Target: non-structural protein 3a from Tegacovirus.

Target sequence: MDIVKSIYTSVDAVLDELDCAYFAVTLKVEFKTGKLLVCIGFGDTLLAAKDKAYAKLGLSIIEEVNSHIVV

Starting minibinder sequence: PDTFNFIFSLNTVEDQENLLEKIESDLEKGKKSGMSTDAMKFLIKFLMIIIVVFLGVEAEPPEDDSVDGLEKAFKKLYKKAKAKVAREKAAANN

Here is the predicted structure of the unmutated complex.
């Protein structure tokens, strides 16, 4: 991810009677330009929550790259 | 309802090492805090899932669903993850 400076990840798990009810993955992204972005994904597994958060990040990366290509 | 939160950076190989050190530290703190058996089982499972999902290491099933069984499975997974990160660090330095 050449245009991304850093990603900080927060994982939250919520219990319901000692069983995990859901997960949330929050990505706090800083681009090399200094632009900040927050992507959040929810799921009933950690993998699902992560995949949703990264899918949102992937779309935002594509948008950021395209904004620098357009003349 | 009980909630667990875990915050980390995952941009470099050093971040992966720091993540593993934090995970081990949080497990040891949980062991010393007098957590209930059920809370301890969840903590171990939560930390194991973080290793699997974010470090891409496959876990072996625990022998049973006891704290002892889960902790043994965690130690095997943790050892695999440390070895993987060490290999990636060596490759990055070449």
């Amino acid at each position: 991810m050449d245009i991304v400076k850093s990603i900080y990840t927060s994982v939250d798990a919520v219990l319901d009677e000692l069983d995990c009810a859901y997960f949330a993955v929050t990505l706090k992204v800083e681009f090399k330009t200094g632009k900040l972005l927050v992507c959040i994904g929810f799921g009933d597994t950690l993998l699902a929550a992560k995949d949703k958060a990264y899918a949102k990040l992937g779309l935002s990366i594509i948008e950021e790259v395209n904004s620098h290509i357009v003349v | 309802p009980d909630t667990f939160n875990f915050i980390f950076s995952l941009n470099t190989v050093e971040d992966q090492e720091n993540l593993l050190e934090k995970i081990e530290s949080d497990l040891e703190k949980g062991k010393k805090s007098g957590m209930s058996t059920d809370a301890m089982k969840f903590l171990i499972k939560f930390l194991m899932i973080i290793i699997v999902v974010f470090l891409g290491v496959e876990a072996e099933p625990p022998e049973d669903d006891s704290v002892d069984g889960l902790e043994k499975a965690f130690k095997k997974l943790y050892k695999k993850a440390k070895a993987k990160v060490a290999r990636e660090k060596a490759a990055a330095n070449n």

All structures and binding changes described here are computational predictions, untested by experiment.

## Step 1: Position 7

What does the mutation Ile7→Glu, in the binder's first strand, do to the starting design?

Prediction: Predicted binding is much stronger, and this variant becomes the baseline, the best design so far and the parent of the next. Ile7 rests against target Ser10. Glutamate keeps that contact and also packs against and hydrogen-bonds to target Tyr8, although binder Ser9 loses its packing there. A longer, polar side chain seems well suited to these two hydroxyl-bearing neighbors.

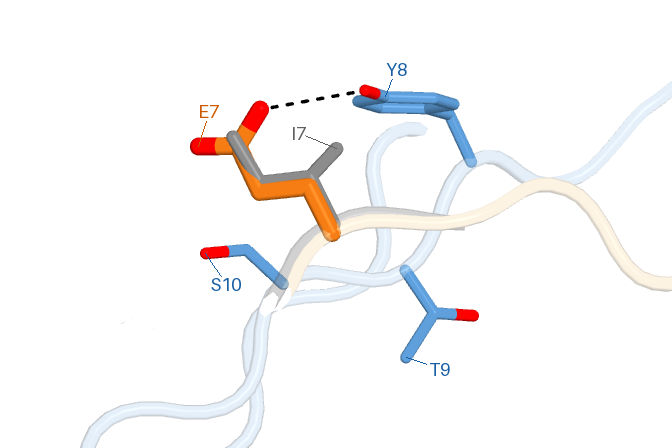
Ile7→Glu, with the old side chain in gray, the new one in orange, and target Tyr8, Thr9 and Ser10 in blue. Only one of the repeated predictions is pictured each time, with dashes for its possible hydrogen bonds; the text goes by what most predictions agree on, which may be fewer bonds.

## Step 2: Positions 8 and 11

How does the binder fare with Phe8→Asn + Asn11→Lys, in the strand and the following loop?

Prediction: The pair brings a large predicted loss. In the baseline, Phe8 pairs its backbone with target Thr9 and lays its ring against Thr9 and Val11, while binder Asn11 touches target Ser6 and hydrogen-bonds to the target's Ile7 backbone. The variant cannot be placed reliably, so its contacts are unknown and neither mutation can be singled out.

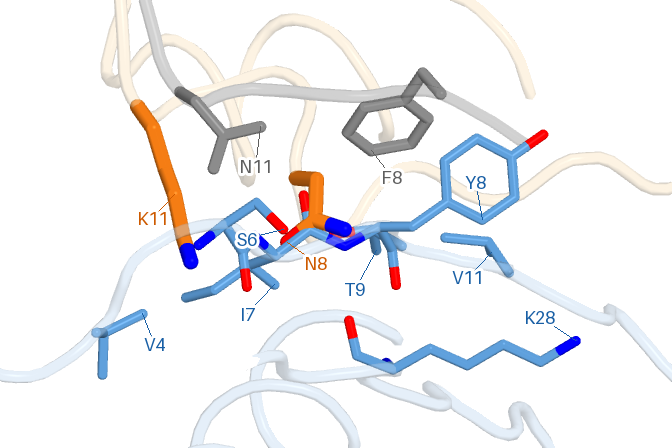
Phe8→Asn + Asn11→Lys overlaid on the baseline pose, near target Ser6, Ile7, Thr9 and Val11.

## Step 3: Positions 9 and 54

What follows from Ser9→Ala + Phe54→Ile, in the binder's loop and second helix?

Prediction: This is computed to be strongly unfavorable. Phe54 sits among target Thr9, Val11, Val25, Leu46 and Lys50, whereas isoleucine only grazes Lys50. Binder Ala9 and Asp38 gain contacts with target Tyr8 and Leu18, respectively, but these probably cannot replace a ring that spans the target's strands and helix.

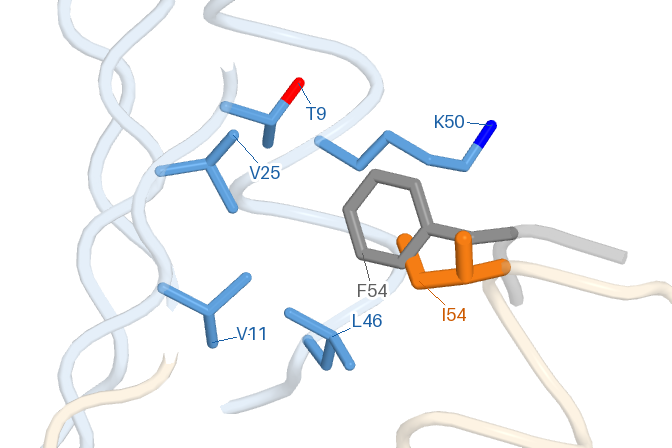
Phe54→Ile with target Thr9, Val11, Val25, Leu46 and Lys50.

## Step 4: Positions 4 and 6

Does Phe4→Tyr + Phe6→Ala in the binder's strand help or hurt?

Prediction: Predicted binding is weaker. Both positions keep their backbone hydrogen bonds, to target Ala13 and Val11 respectively, but Tyr4 lacks the packing that Phe4 has with target Leu15. Alanine also removes much nonpolar bulk, which might support the binder's own fold. Either mutation could be responsible.

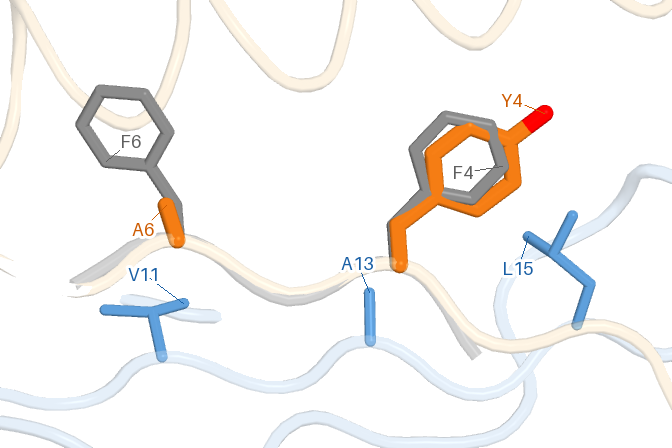
Phe4→Tyr + Phe6→Ala beside target Val11, Ala13 and Leu15.

## Step 5: Positions 8 and 11

What happens when the binder's strand and loop carry Phe8→Thr + Asn11→Leu?

Prediction: Predicted binding is far weaker, and no dependable bound arrangement emerges. Threonine generally suits strands, but it is much smaller than the ring that covers target Thr9 and Val11. Leucine has no side-chain group that could hydrogen-bond to the backbone of target Ile7. Both are plausible costs, though the variant's contacts are unknown.

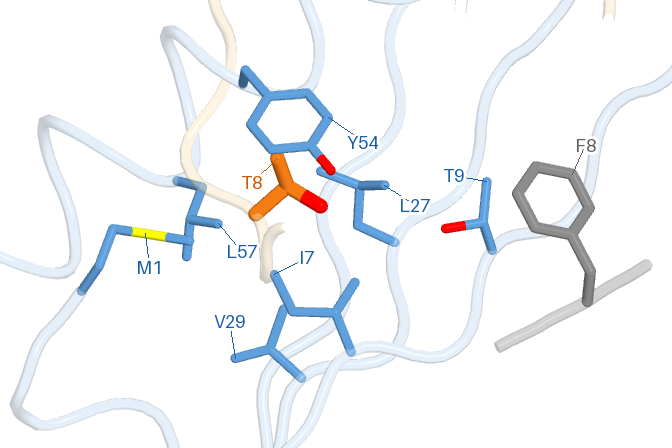
Phe8→Thr superimposed on the baseline pose, with target residues including Ile7, Thr9, Leu27 and Tyr54.

## Step 6: Positions 38 and 49

What is the effect of Asp38→Lys + Ile49→Asp in the binder's second helix?

Prediction: The result is a predicted gain, and both mutations join the baseline. Asp38 has no consistent partner, whereas Lys38 lies against target Leu15 and Asp19 and forms a salt bridge with the latter. Position 49 touches target Leu46 either way. Binder Phe42 adds target Val14, Ala21 and Phe23 as partners, while binder Phe4 leaves target Leu15. Charge pairing is a likely contributor, although Lys38 is not tested alone.

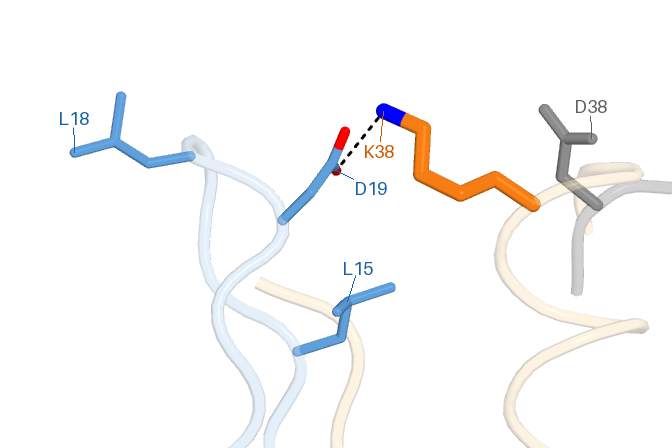
Asp38→Lys with target Leu15, Leu18 and Asp19.

## Step 7: Positions 1 and 4

How does Pro1→Tyr + Phe4→Leu, at the binder's N-terminus and in its strand, compare with the baseline?

Prediction: The combination is computed to be unfavorable. Either residue at position 1 only brushes target Val14 through Glu17, and Leu4 retains the backbone bond to target Ala13. The losses appear elsewhere: binder Lys38 stops packing against target Asp19, and binder Phe42 loses target Ala21 and Phe23. This suggests an indirect effect on how the helix sits.

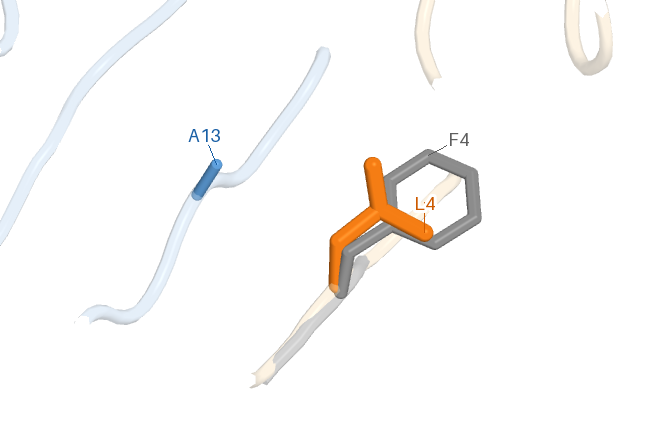
Phe4→Leu opposite target Ala13.

## Step 8: Positions 4 and 42

What comes of Phe4→Val + Phe42→Tyr, in the binder's strand and second helix?

Prediction: A large predicted loss follows. Phe42 contacts target Ala13, Val14, Leu15, Ala21 and Phe23, but tyrosine keeps only Leu15, perhaps because its hydroxyl is poorly accommodated on this nonpolar patch. Val4 preserves the backbone bond to target Ala13, yet may share the blame. Binder Lys38 also loses target Leu15, while binder Ile50 gains target Val11 and Leu46.

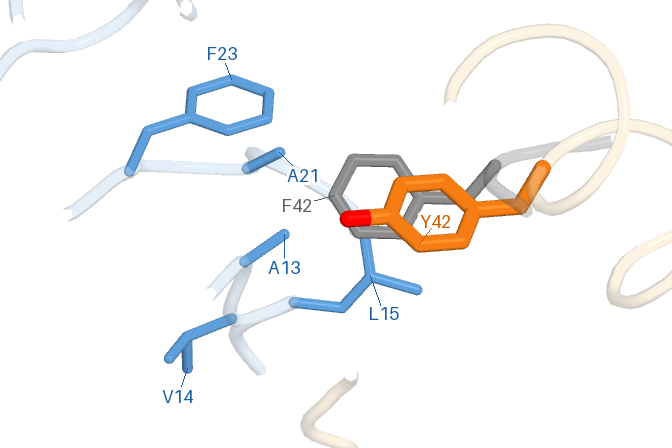
Phe42→Tyr with target Ala13, Val14, Leu15, Ala21 and Phe23.

## Step 9: Positions 2 and 46

How does the binder respond to Asp2→Gly + Phe46→Tyr, in its strand and second helix?

Prediction: Predicted binding is weaker. Gly2 maintains the backbone bond to target Leu15. Like Phe46, Tyr46 covers target Val11 and Ala13, but it loses Phe23 and hydrogen-bonds to the Val11 backbone. Binder Asn5 loses its own bond to that backbone, and binder Phe42 loses target Val14. The hydroxyl may therefore just trade one hydrogen bond for another, and glycine may loosen the strand.

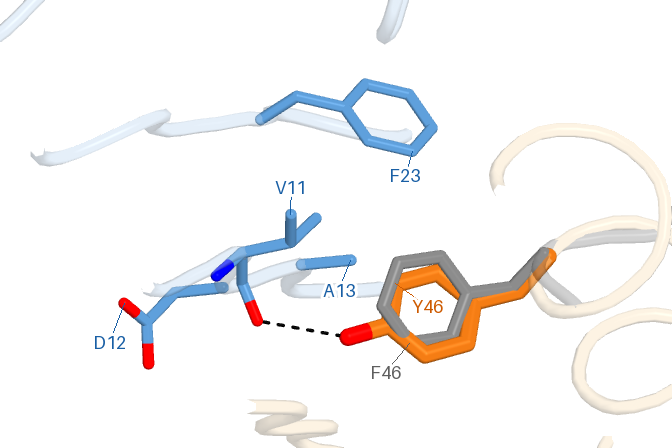
Phe46→Tyr near target Val11, Asp12, Ala13 and Phe23.

## Step 10: Positions 6 and 54

What does Phe6→Asp + Phe54→Tyr do in the binder's strand and second helix?

Prediction: It is computed to be highly unfavorable, and the complex cannot be modelled with confidence. In the baseline, Phe6 pairs with the backbone of target Val11, and binder Phe54 occupies the largely nonpolar site around target Val25 and Leu46. Aspartate is a poor strand former and a tyrosine hydroxyl is costly to bury, so either could contribute.

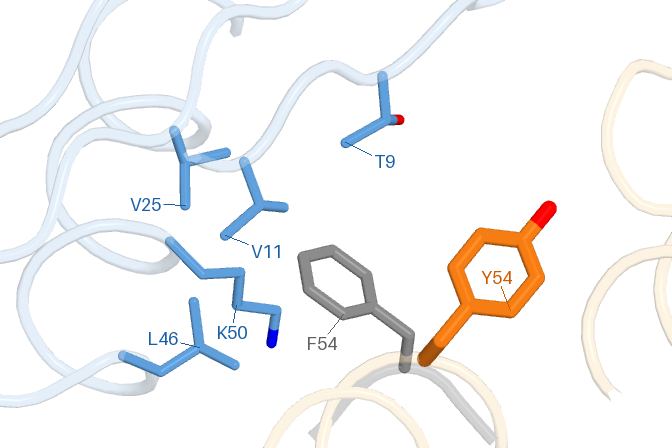
Phe54→Tyr placed on the baseline pose, with target Thr9, Val11, Val25, Leu46 and Lys50.

## Step 11: Position 9

Where does the binder loop mutation Ser9→Asn leave the design?

Prediction: Predicted binding is essentially unchanged, and the baseline keeps serine. Ser9 only skims target Ile7 and Tyr8, whereas asparagine settles against Tyr8. That extra contact appears to be worth little.

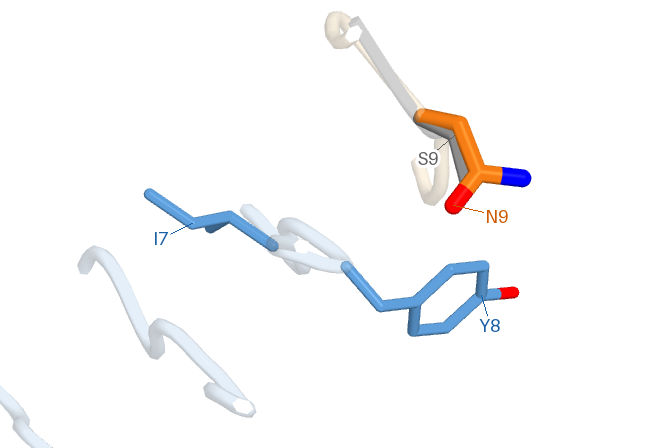
Ser9→Asn beside target Ile7 and Tyr8.

## Step 12: Positions 2 and 6

Does Asp2→Ile + Phe6→Leu in the binder's strand help or hurt?

Prediction: The pair is computed to be favorable and enters the baseline. The backbone bonds to target Leu15 and Val11 persist, and Ile2 adds packing against Leu15. Binder Ile50 also gains target Val11 and Leu46. Isoleucine favors strands and plausibly suits a leucine neighbor better than aspartate does, but its share cannot be separated from that of binder Leu6.

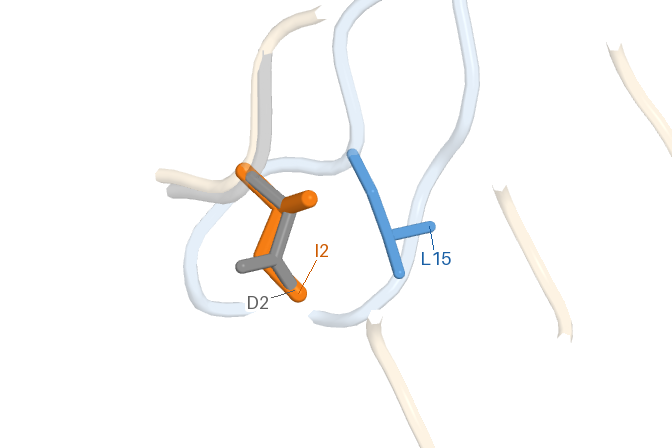
Asp2→Ile next to target Leu15.

## Step 13: Position 7

What happens when Glu7→Arg reverses a charge on the binder's strand?

Prediction: There is no clear predicted gain or loss, so Glu7 stays. Arginine lacks glutamate's hydrogen bond to target Tyr8 but still lies against Tyr8 and Ser10. The gain in step 1 may thus owe more to a long side chain reaching Tyr8 than to the charge or the hydrogen bond.

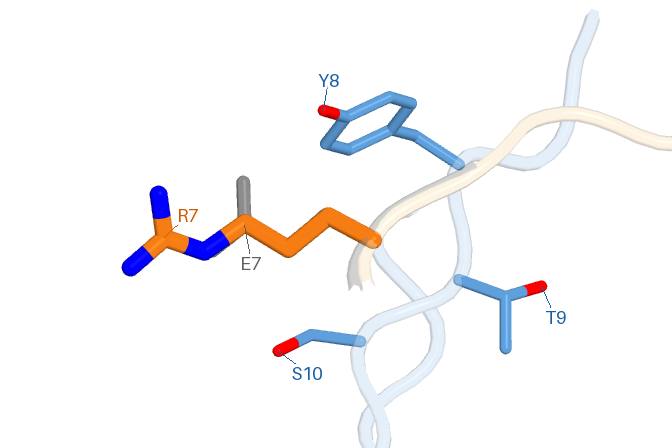
Glu7→Arg with target Tyr8, Thr9 and Ser10.

## Step 14: Positions 49 and 50

How does Asp49→Ser + Ile50→Val fare in the binder's second helix?

Prediction: The pair is computed to be neutral and is not carried forward. Serine touches target Leu46 as aspartate does. Val50 keeps Ile50's contact with target Leu46 but no longer reaches Val11. Both binder positions appear to tolerate a smaller side chain.

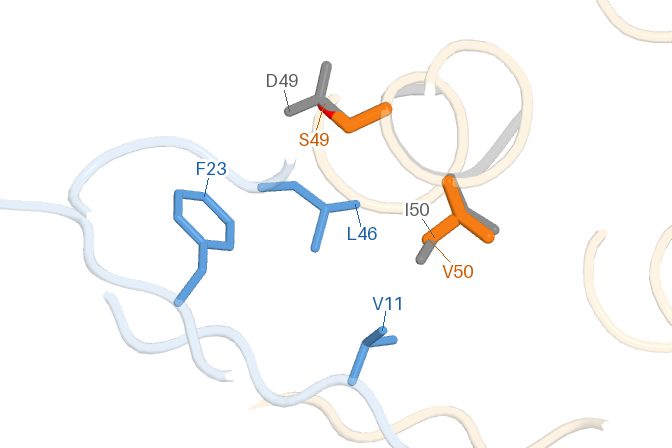
Asp49→Ser + Ile50→Val near target Val11, Phe23 and Leu46.

## Step 15: Positions 1 and 54

What results from Pro1→Arg + Phe54→Gln, at the binder's N-terminus and in its second helix?

Prediction: The outcome is a predicted loss. Unlike proline, Arg1 forms hydrogen bonds with target Glu17 and Tyr22, and binder Val53 gains one with target Lys50. However, Gln54 makes only glancing contact with target Thr9 and Lys50, giving up Val11, Val25 and Leu46. The new polar contacts apparently do not make up for the ring's packing.

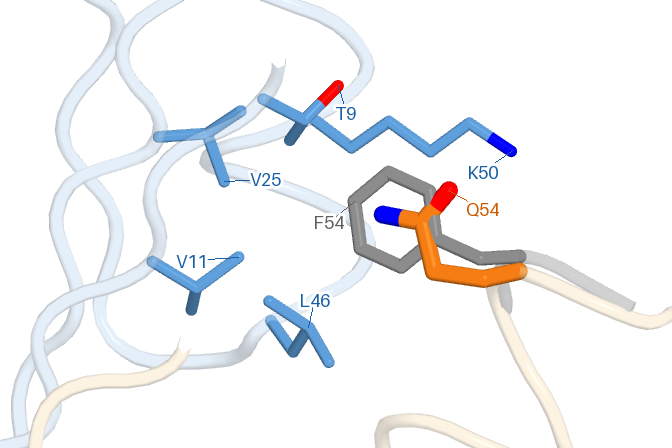
Phe54→Gln with target Thr9, Val11, Val25, Leu46 and Lys50.

## Step 16: Positions 9 and 46

What is the effect of Ser9→Trp + Phe46→Ile, in the binder's loop and second helix?

Prediction: Predicted binding stays about level, and the baseline stands. Tryptophan spreads over target Ser6, Ile7 and Tyr8, where serine makes little contact. Ile46 gives up Phe46's packing with target Val11 and Ala13, merely grazing Ala13 and Phe23. Binder Phe4 gains target Val11, while binder Thr3, Asn5 and Phe42 lose some contact. Gains and losses may cancel, but neither mutation is tested alone.

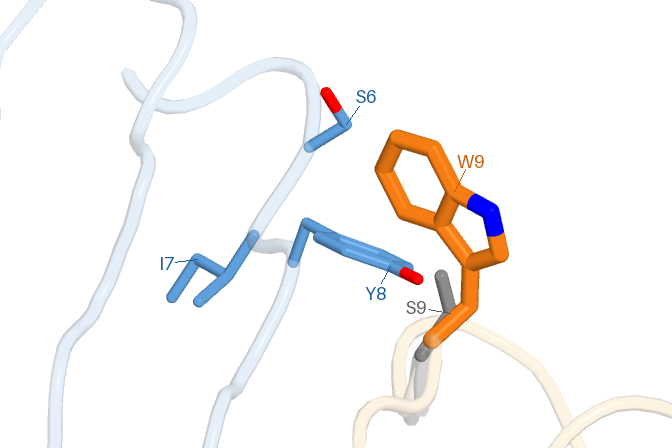
Ser9→Trp beside target Ser6, Ile7 and Tyr8.

## Step 17: Positions 8 and 10

How does Phe8→Tyr + Leu10→Lys, in the binder's strand and loop, compare with the baseline?

Prediction: Predicted binding is weaker. Tyr8 keeps the backbone bond and packing with target Thr9 but loses Val11. Lys10 forms a backbone hydrogen bond with target Ile7, which leucine hardly reaches. The added hydroxyl may shift the ring off its nonpolar partner, though a cost from lysine cannot be excluded.

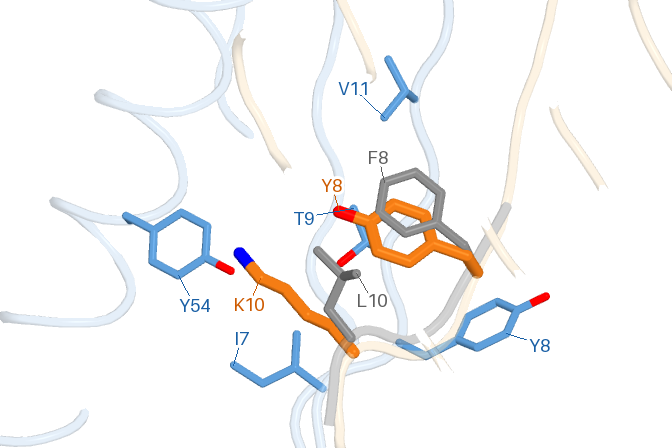
Phe8→Tyr + Leu10→Lys with target Ile7, Tyr8, Thr9, Val11 and Tyr54.

## Step 18: Positions 7 and 50

What follows from Glu7→Arg + Ile50→Thr, in the binder's strand and second helix?

Prediction: Predicted binding is about the same, and neither mutation is kept. Arg7 again contacts target Tyr8 and Ser10 without the hydrogen bond. Thr50 loses target Val11 and scarcely reaches Leu46. Since Arg7 alone is computed to be neutral, Ile50's packing seems to add little.

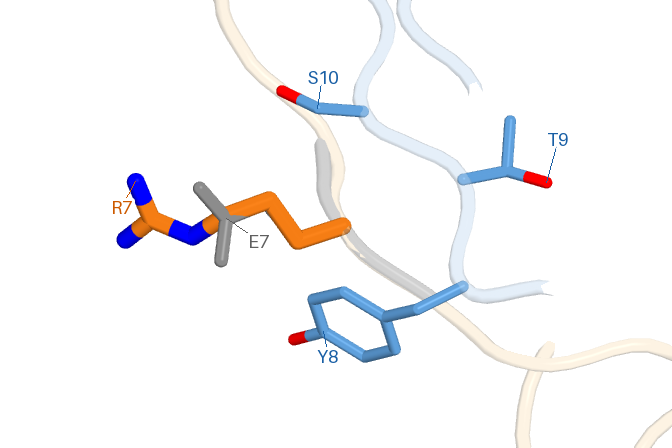
Glu7→Arg alongside target Tyr8, Thr9 and Ser10.

## The best design

The baseline from step 12 ranks highest. It carries Asp2→Ile + Phe6→Leu + Ile7→Glu + Asp38→Lys + Ile49→Asp, and its predicted binding is much stronger than that of the starting design, with a confidently modelled interface.

Final sequence: PITFNLEFSLNTVEDQENLLEKIESDLEKGKKSGMSTKAMKFLIKFLMDIIVVFLGVEAEPPEDDSVDGLEKAFKKLYKKAKAKVAREKAAANN

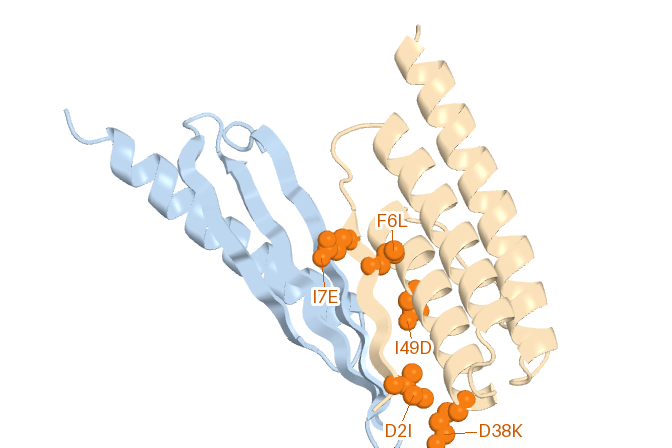
The final complex, with the target in pale blue, the binder in pale orange, and side chains that differ from the start as orange spheres.

## What this target wants

The predictions favor a binder strand whose positions 2, 4, 6 and 8 pair with the backbone of target Leu15, Ala13, Val11 and Thr9, supported by hydrogen bonds from binder Asn5 and Asn11. The preferred strand has nonpolar Ile2, Phe4, Leu6 and Phe8, plus a long polar side chain at position 7, glutamate or arginine, that reaches target Tyr8.

On the binder's second helix, they favor Phe42 over target Ala13 and Leu15, and Phe54 between the target's strands and its Leu46 and Lys50. Binder Phe46 covers target Val11 and Ala13, though isoleucine is tolerated there alongside binder Trp9. Binder Lys38, facing target Asp19, belongs to a favorable pair, while binder positions 9, 49 and 50 appear permissive.

The predictions argue against replacing binder Phe8 or Phe54 with smaller or polar residues, putting tyrosine in place of the interface phenylalanines, or placing glycine, alanine or aspartate at the paired strand positions. These cautions come from double mutations, so they are firmer as a pattern than for any single residue.